Engineer: The target is a glyoxalase/bleomycin resistance protein/dioxygenase from Eubacteriales, possibly just one domain of it. The binder is a nanobody, numbered straight along its chain.
Target sequence: MNLSVFPGVHHVCMKVRDIQKSVDFYVSQLGYTVRLQWDGGAMLKSPDGTHLEFFPVDEEEGYSHVAYICKDVDKAYAELLENGCTSVSAPESLTIPSDPALPVRIAFVRDPAGNKIELFKEL
Starting binder: QVQLQESGGGLVQAGGSLRLSCAASGRTLSDYSAGWFRQAPGKEREFVATISRTDGKKYYTDSVKGRFTISRDNAKNTVYLQMNSLKPDDTAVYYCAAWKYGNYYLIYRNELAYWGQGTQVTVSS

Computed backbone of the complex, before any changes:
Amino acid sequence: MNLSVFPGVHHVCMKVRDIQKSVDFYVSQLGYTVRLQWDGGAMLKSPDGTHLEFFPVDEEEGYSHVAYICKDVDKAYAELLENGCTSVSAPESLTIPSDPALPVRIAFVRDPAGNKIELFKEL
Amino acid sequence: QVQLQESGGGLVQAGGSLRLSCAASGRTLSDYSAGWFRQAPGKEREFVATISRTDGKKYYTDSVKGRFTISRDNAKNTVYLQMNSLKPDDTAVYYCAAWKYGNYYLIYRNELAYWGQGTQVTVSS
Repeated sequence: MNLSVFPGVHHVCMKVRDIQKSVDFYVSQLGYTVRLQWDGGAMLKSPDGTHLEFFPVDEEEGYSHVAYICKDVDKAYAELLENGCTSVSAPESLTIPSDPALPVRIAFVRDPAGNKIELFKEL
Repeated sequence: QVQLQESGGGLVQAGGSLRLSCAASGRTLSDYSAGWFRQAPGKEREFVATISRTDGKKYYTDSVKGRFTISRDNAKNTVYLQMNSLKPDDTAVYYCAAWKYGNYYLIYRNELAYWGQGTQVTVSS
């Protein structure tokens, strides 16, 4: 698959101990709006249309991964594995338990340097 | 560790009601987010309802809104799912889960969540 045909980054995901504190900070100081909330997470939208995602951890806070918008998660996953990535999790369809609920198809790989990448499609 | 046991499943006619219970042992369930998930034969497990440990907010999948209610009784260390106006499409094994940390996809993968054994709900037409 030619990665230049991906529409772009969907979200950056960060691990935080206090979801609401982080949400409040980004909304008040960096111009984000809340797009979705669920138990165990939040997705904020920036003025330019990309997203931040947060989920709670007990341990080290910080960067988790970048997610890319994908037309075909299964095809992209298979091609990335052929081209130097390793699998973290195979494609699957899940529903984010938000209001409204958001069905998605997702996969995770590691790039050749070991960085986690999500392939993400809103269904 | 948290051990979860579901009960209250069974056979019911369409339009009927059931209440599922999820009793916890080992730890206090009020320290955890909790939820109900269901799996019909040949289908993937799907989210039904959750209740947050931090603020008590409740989330429902679209197909059950207005019909199902999740609730918690901390004194009994139990989470409930009240299911009203049941439809044949609600037929599934219903699982209780509890978690503190991790994103939605980690819960589905049994990585950061405790799960019960499941209870069968069958809705006949």
How does the starting design sit?

Analyst: It lies across a strand-rich face of the target, with CDR3 doing most of the work. Binder Y104 packs among target W38, L94, I96, P97 and V104, while Y105 rests on I106 and F108. Y101 lies against P56, V57 and D58, and N103 hydrogen-bonds to W38 and E53. Around target D39, binder S33, S52 and W99 each place a hydrogen bond. At the edges, K65 pairs with D99 and R109 with E92. All of this, poses and binding effects alike, is computed rather than measured, and could be wrong.

Engineer: The first step joins two CDR3 mutations, Y101R/Y105H. Y101 packs on target P56, V57 and D58, and Y105 on I106 and F108. Does the pair let the binder engage the target more strongly?

Analyst: No, about as strongly, by prediction, so the starting design stays the running best. R101 forms a salt bridge with D58, and H105 keeps its two contacts while adding F55. Against that, W99 no longer packs on D39, G102 loses its backbone pairing with P56, and N103 loses E53. Perhaps the new charge pairing is offset by those losses.

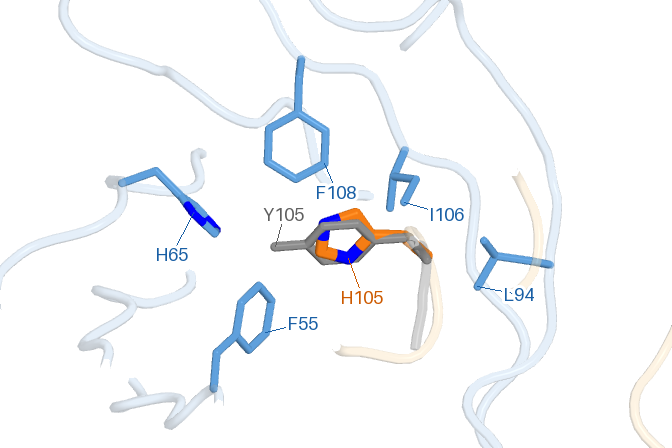
Y105H in close-up, with the old side chain gray, the new one orange, and target residues F55, H65, L94, I106 and F108 blue. Only one of the repeated predictions is pictured each time, with dashes for its possible hydrogen bonds; the text counts only contacts that most of the models share.

Engineer: Next is Y59G in CDR2, made on the starting design. Y59 spreads over target Q37, W38, D39, P97, S98 and D99. Is the variant likely to gain or lose affinity?

Analyst: Likely to lose affinity, and by a large margin in the prediction. The running best is unchanged. The model finds no placement it can trust, so there are no new contacts to read. Glycine has no side chain to replace the broad tyrosine ring, which probably explains much of the loss.

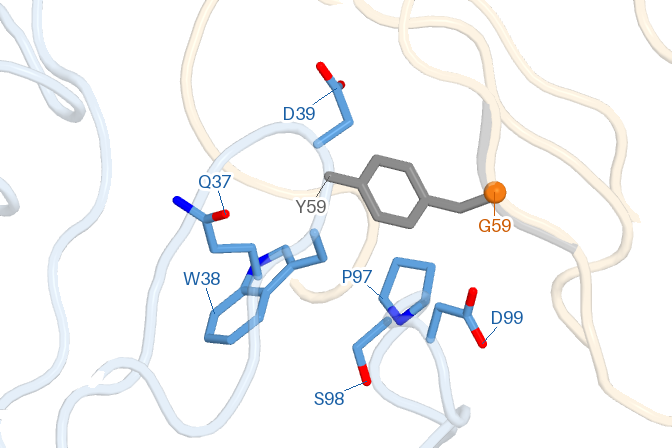
Y59G laid onto the earlier design's pose, beside target Q37, W38, D39, P97, S98 and D99.

Engineer: Now R109G, near the end of CDR3, again on the starting design. R109 holds a salt bridge with target E92. Is predicted binding worse or better?

Analyst: Far worse, so the starting design remains the running best. Again the predicted pose is too uncertain to interpret. Glycine cannot carry the positive charge that answers E92, and losing that pairing is a plausible cause.

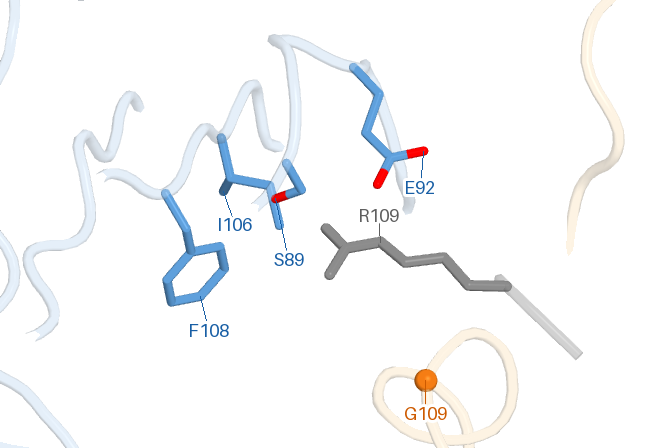
R109G laid onto the earlier design's pose, beside target S89, E92, I106 and F108.

Engineer: The next step is R53L/Y101R, also on the starting design. R53 in CDR2 only grazes target D39, and Y101 packs on P56, V57 and D58. What verdict does the pair get?

Analyst: Favourable: binding is predicted to go up by a large margin, and this double mutant becomes the running best. R101 now packs on D39 and forms a salt bridge with it, whereas L53 still only grazes that residue. S33 also packs on D39 and F47 reaches A101, though W99 lets go of D39 and G102 loses P56. The opposite charges of R101 and D39 probably help, but the two mutations came together, so neither can take the credit alone.

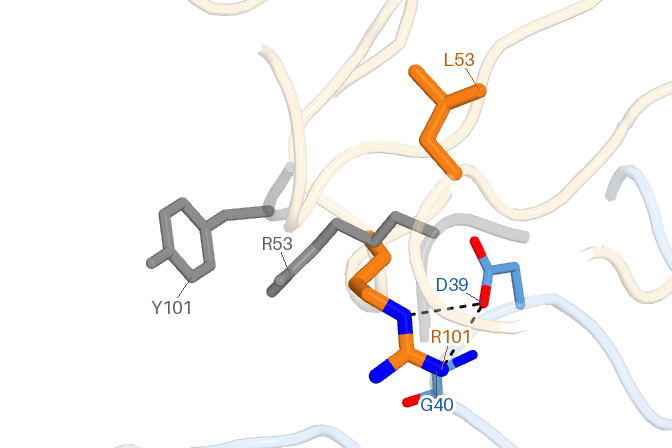
R53L/Y101R with the old binder laid onto the new pose, beside target D39 and G40.

Engineer: On that new running best comes S33D/S52G. Both serines hydrogen-bond to target D39 and pack against it. Up, down or flat?

Analyst: Down, and steeply, by prediction; the running best holds. The binder shifts, and neither D33 nor G52 keeps a steady contact with the target. R27 picks up salt bridges with D58 and E59, and Y32 a hydrogen bond to D58, but F47 loses T95, P97 and A101. A negative charge at position 33 would likely be repelled by D39, though the share owed to S52G is unknown.

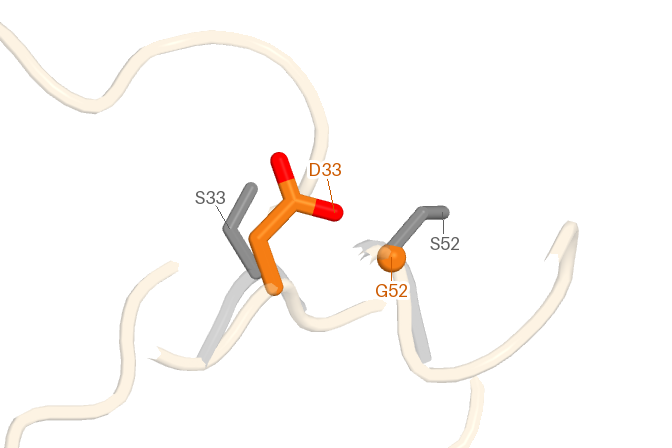
S33D/S52G with the old binder laid onto the new pose, where no target residue is close enough to be drawn.

Engineer: The next step pairs R101G with Y108H. R101 packs on target D39 and forms a salt bridge with it; Y108 packs on L94. Tighter or looser?

Analyst: Much looser, according to the prediction, and the running best is kept. No dependable pose emerges, so the fate of either contact is unclear. R101G removes the charge that pairs with D39, a likely part of the loss, but Y108H is not separated from it here.

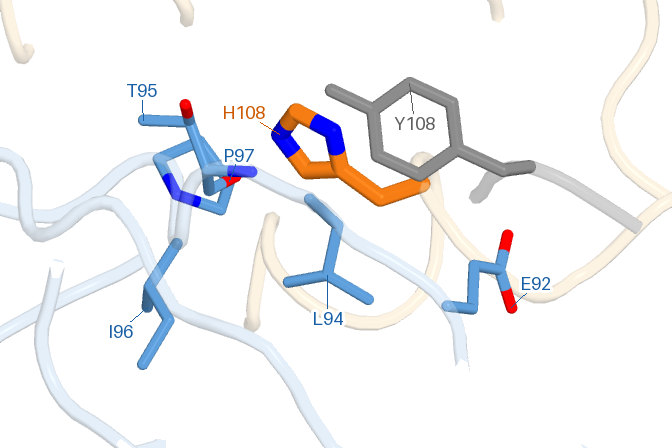
Y108H laid onto the earlier design's pose, beside target E92, L94, T95, I96 and P97.

Engineer: Position 108 comes up alone now, as Y108L on the running best. The tyrosine packs on target L94. Does leucine let the binder engage more strongly?

Analyst: No, far less strongly in the prediction, so Y108 stays. L108 still packs on L94 and even touches E92, but Y104 loses its own contact with L94. Leucine is greasy enough for L94 yet lacks an aromatic ring, so the ring itself may matter here.

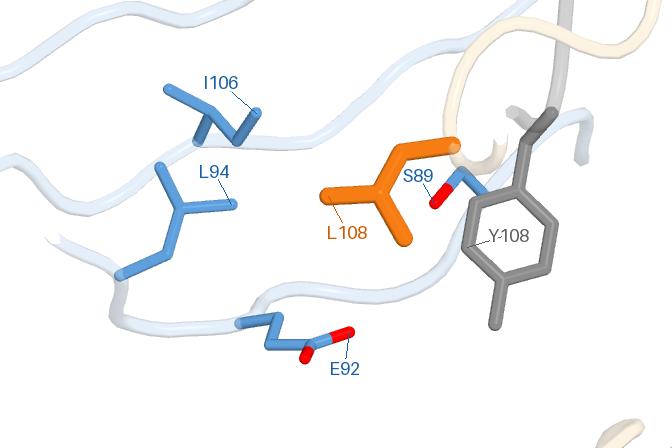
Y108L with the old binder laid onto the new pose, beside target S89, E92, L94 and I106.

Engineer: Then G102S/Y104I, on the same running best. The backbone of G102 hydrogen-bonds to target W38 and D39. Y104 packs on W38, E53, F55, L94, I96 and P97, and hydrogen-bonds to E53. Gain or loss of affinity?

Analyst: A large loss is likely, by prediction, and the running best does not move. The variant has no pose firm enough to show new contacts. Isoleucine has neither the ring nor the hydroxyl of Y104, which may account for part of the drop; what G102S adds cannot be told.

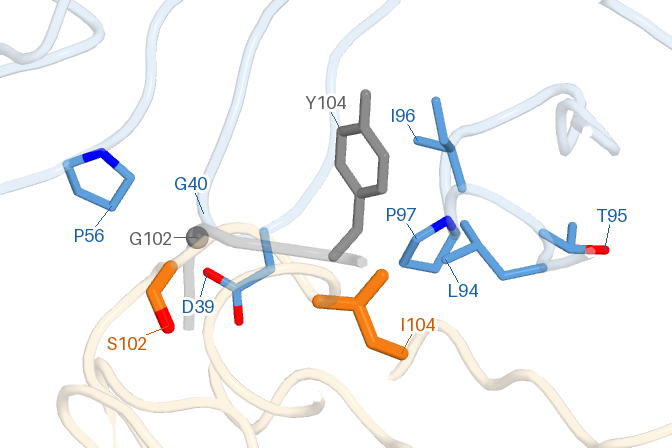
G102S/Y104I in close-up, beside target D39, G40, P56, L94, T95, I96 and P97.

Engineer: Back to position 108 with Y108N alone, where the running best has tyrosine against target L94. Worse or better?

Analyst: Worse, by a plain margin in the prediction, so tyrosine is kept again. N108 leaves L94 and packs on E92 instead. Asparagine is small and polar, a poor match for a greasy leucine, which fits the loss. The contacts do not say why leucine is predicted to do even worse.

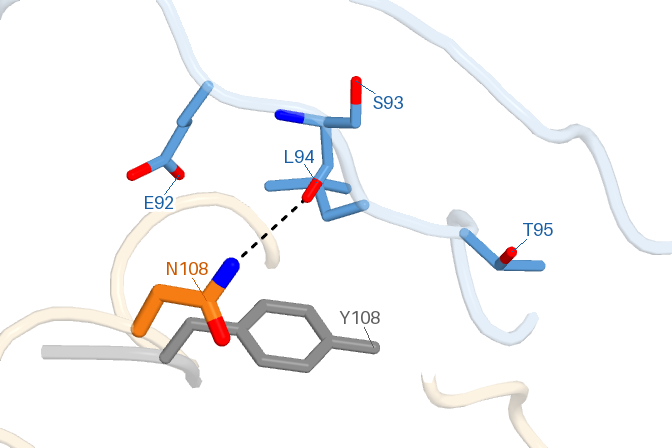
Y108N in close-up, beside target E92, S93, L94 and T95.

Engineer: The next step is Y104V/I107W on the running best. Y104 has the broad set of contacts just described, including the hydrogen bond to target E53, and I107 packs on P97. What is the verdict?

Analyst: Unfavourable; binding is predicted to fall sharply, and the running best stands. The pose cannot be relied on, so neither new side chain can be placed with confidence. Valine is much smaller than tyrosine and has no hydroxyl, so it probably leaves that contact area underfilled. The bulkier tryptophan may also contribute.

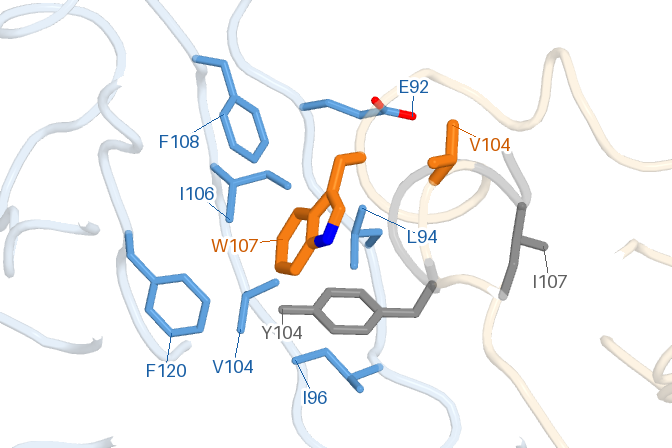
Y104V/I107W laid onto the earlier design's pose, beside target E92, L94, I96, V104, I106, F108 and F120.

Engineer: Y105H returns, this time alone and on the running best, which already has L53 and R101. Y105 packs on target F55 and F108. Up, down or flat?

Analyst: Up, by a plain margin in the prediction, so the running best now carries H105 as well. H105 packs on the same two residues, F55 and F108, and the only other listed change is that Y59 lets go of Q37. Those contacts do not explain the gain. Histidine does keep an aromatic ring, in a smaller and more polar form, which this spot evidently tolerates in the model.

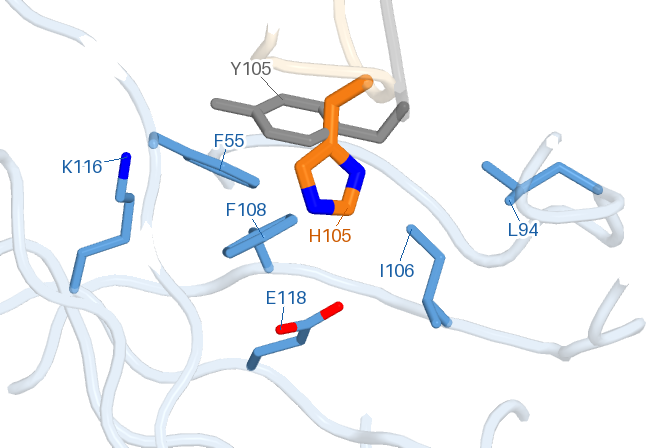
Y105H in close-up on the later design, beside target F55, L94, I106, F108, K116 and E118.

Engineer: On the updated running best, S52Y. The serine hydrogen-bonds to target D39 and packs on it. Tighter or looser?

Analyst: Much looser, the prediction says, and the running best is retained. The binder shifts and Y52 finds no lasting contact. S33 loses D39 entirely and F47 loses T95, while Y32 moves onto D58 and K100 onto P56. Tyrosine is far larger than serine, so crowding beside D39 is a reasonable guess.

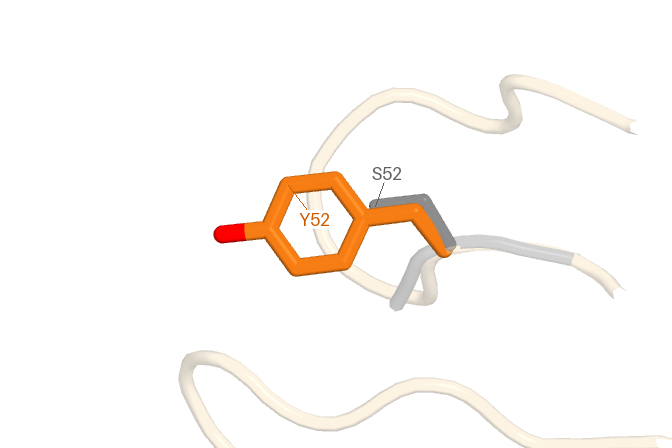
S52Y with the old binder laid onto the new pose, where no target residue is close enough to be drawn.

Engineer: Next, R101Y/Y104F. R101 pairs with target D39, and Y104 combines its wide packing with the hydrogen bond to E53. Does the double mutation strengthen the engagement?

Analyst: No, it is predicted to be far weaker, leaving the running best in place. Its pose is too doubtful to yield contacts. R101Y gives up the positive charge facing D39, and Y104F keeps the ring but drops the hydroxyl. Either could hurt, and this step cannot divide the blame.

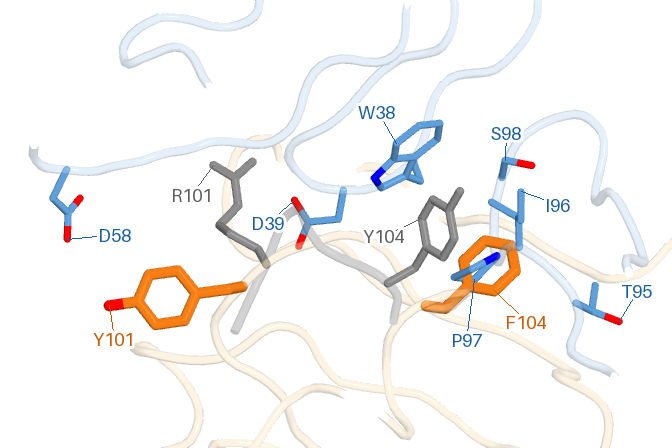
R101Y/Y104F laid onto the earlier design's pose, beside target W38, D39, D58, T95, I96, P97 and S98.

Engineer: Y104P then tests position 104 by itself, against the same wide packing and the hydrogen bond to target E53. Is affinity likely to rise or fall?

Analyst: Likely to fall, by a plain margin in the prediction; Y104 stays in the running best. P104 still packs on W38, F55 and I96, but contact with E53, L94 and P97 is gone. T50 gains P97, and H105 trades F55 for I106. Proline is smaller and has no hydroxyl, which fits the narrower footprint and the lost hydrogen bond.

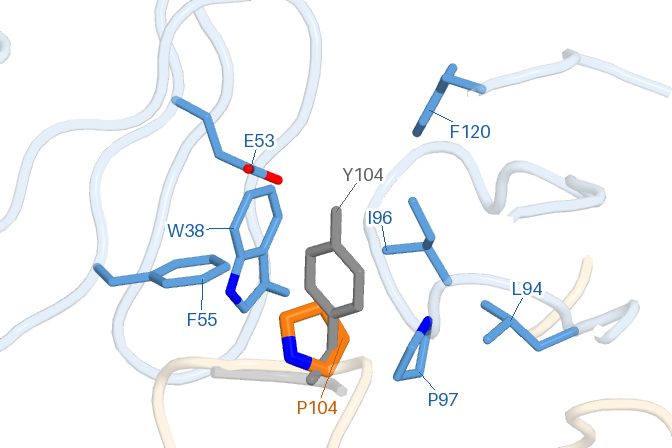
Y104P in close-up, beside target W38, E53, F55, L94, I96, P97 and F120.

Engineer: Now Y59I/R101V on the running best. Y59 packs on target W38, D39 and S98, and R101 packs on D39 and forms its salt bridge. Better or worse?

Analyst: Far worse, by prediction, so the running best is untouched. I59 packs on W38, S98 and D99, and V101 on D39 and G40, while Y104 loses P97. Much of the packing survives but the salt bridge does not, so the missing charge at 101 is a likely factor. The loss of the ring at 59 may be another.

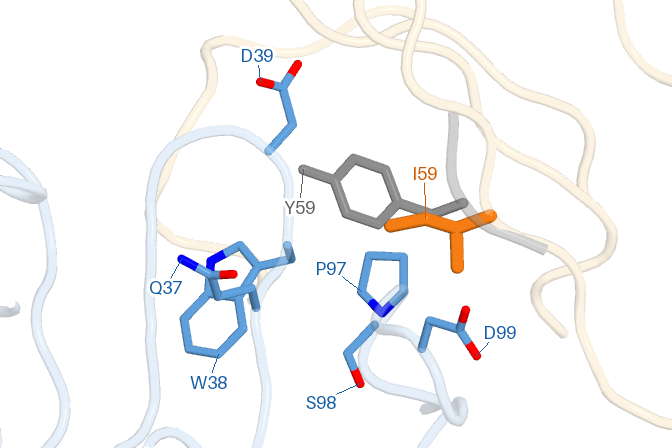
Y59I in close-up, beside target Q37, W38, D39, P97, S98 and D99.

Engineer: The next step is R101P/H105Y, which puts the original tyrosine back at 105. R101 holds target D39 by charge and packing; H105 packs on F55 and F108. What verdict?

Analyst: Unfavourable, with a large predicted drop, and the running best survives. P101 still packs on D39 but cannot form a salt bridge. Y105 touches F55, I106 and F108, and Y108 gains a hydrogen bond to the backbone of T95, while Y59 loses D39 and Y104 stops packing on E53. The lost charge at 101 probably matters, though H105Y may share in the drop.

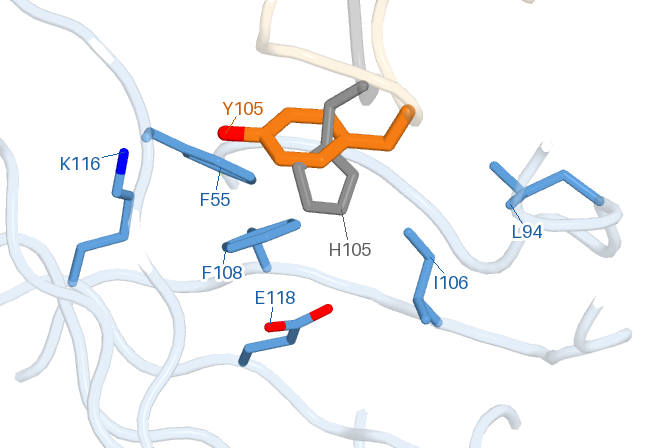
H105Y in close-up, beside target F55, L94, I106, F108, K116 and E118.

Engineer: And S52A/H105Y on the running best? S52 hydrogen-bonds to target D39 and packs on it, and H105 packs on F55 and F108. Up, down or flat?

Analyst: Down, again by a large predicted margin, so the running best is kept. A52 still packs on D39 but has no hydroxyl for the hydrogen bond, a probable part of the loss. Y105 packs on L94, I106 and F108, and both S33 and Y59 stop packing on D39. The separate effect of H105Y remains open.

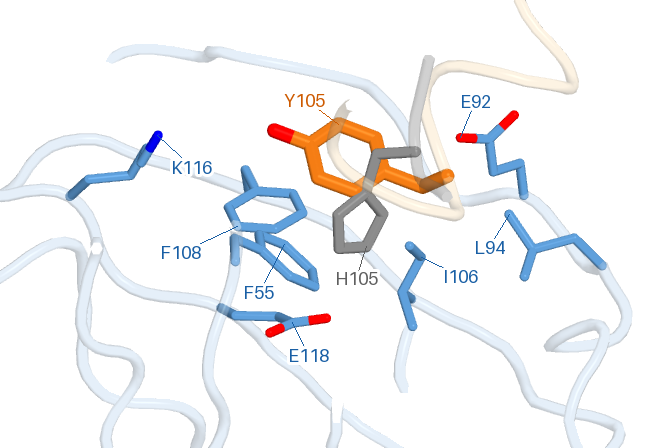
H105Y in close-up from the step with S52A, beside target F55, E92, L94, I106, F108, K116 and E118.

Engineer: Which design is the overall best, then?

Analyst: The starting design with R53L, Y101R and Y105H, predicted to bind far more strongly than the start.
Final binder: QVQLQESGGGLVQAGGSLRLSCAASGRTLSDYSAGWFRQAPGKEREFVATISLTDGKKYYTDSVKGRFTISRDNAKNTVYLQMNSLKPDDTAVYYCAAWKRGNYHLIYRNELAYWGQGTQVTVSS

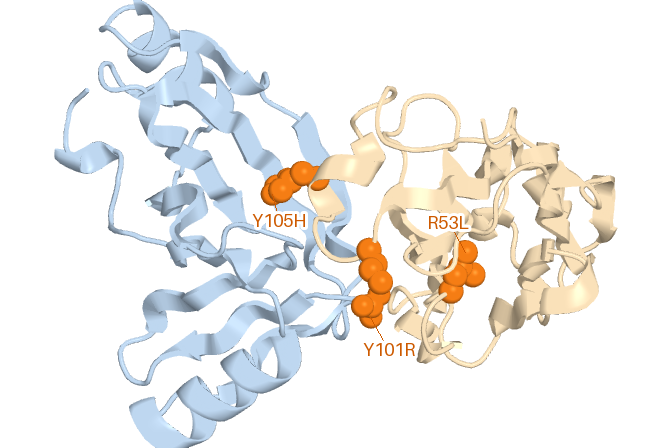
The whole final complex, with the target pale blue, the binder pale orange, and the side chains that differ from the start as orange spheres.

Engineer: What does this target want from a binder?

Analyst: The predictions favor building around target D39. They favor a positive charge at binder position 101: R101 pairs with D39 in the best design, and every replacement of it is predicted to lose heavily, though always alongside another mutation. Small, hydroxyl-bearing serines suit positions 33 and 52. Bulk at 52 is predicted to hurt on its own; an acid at 33, or loss of the hydroxyl at 52, looks risky from paired mutations.

Over the greasier surface of W38, F55, L94, I96 and P97, the predictions favor tyrosine at 104, with both its ring and its hydroxyl in use. Proline there loses ground alone, and the other replacements fail in pairs. Tyrosine also looks best at 108, against L94, since leucine and asparagine each lose alone. At 59 a broad ring is favored, and glycine is clearly disfavored. Histidine at 105 helps once L53 and R101 are present, for reasons the contacts leave open.

R109 mattered in the starting design, where it paired with E92, but that contact is not among those listed for the final one, so keeping it is simply the cautious choice. The value of L53 by itself is unresolved. What to avoid, on these predictions, is stripping charge from 101, crowding or adding negative charge beside D39, and trading the tyrosines at 59, 104 and 108 for smaller side chains.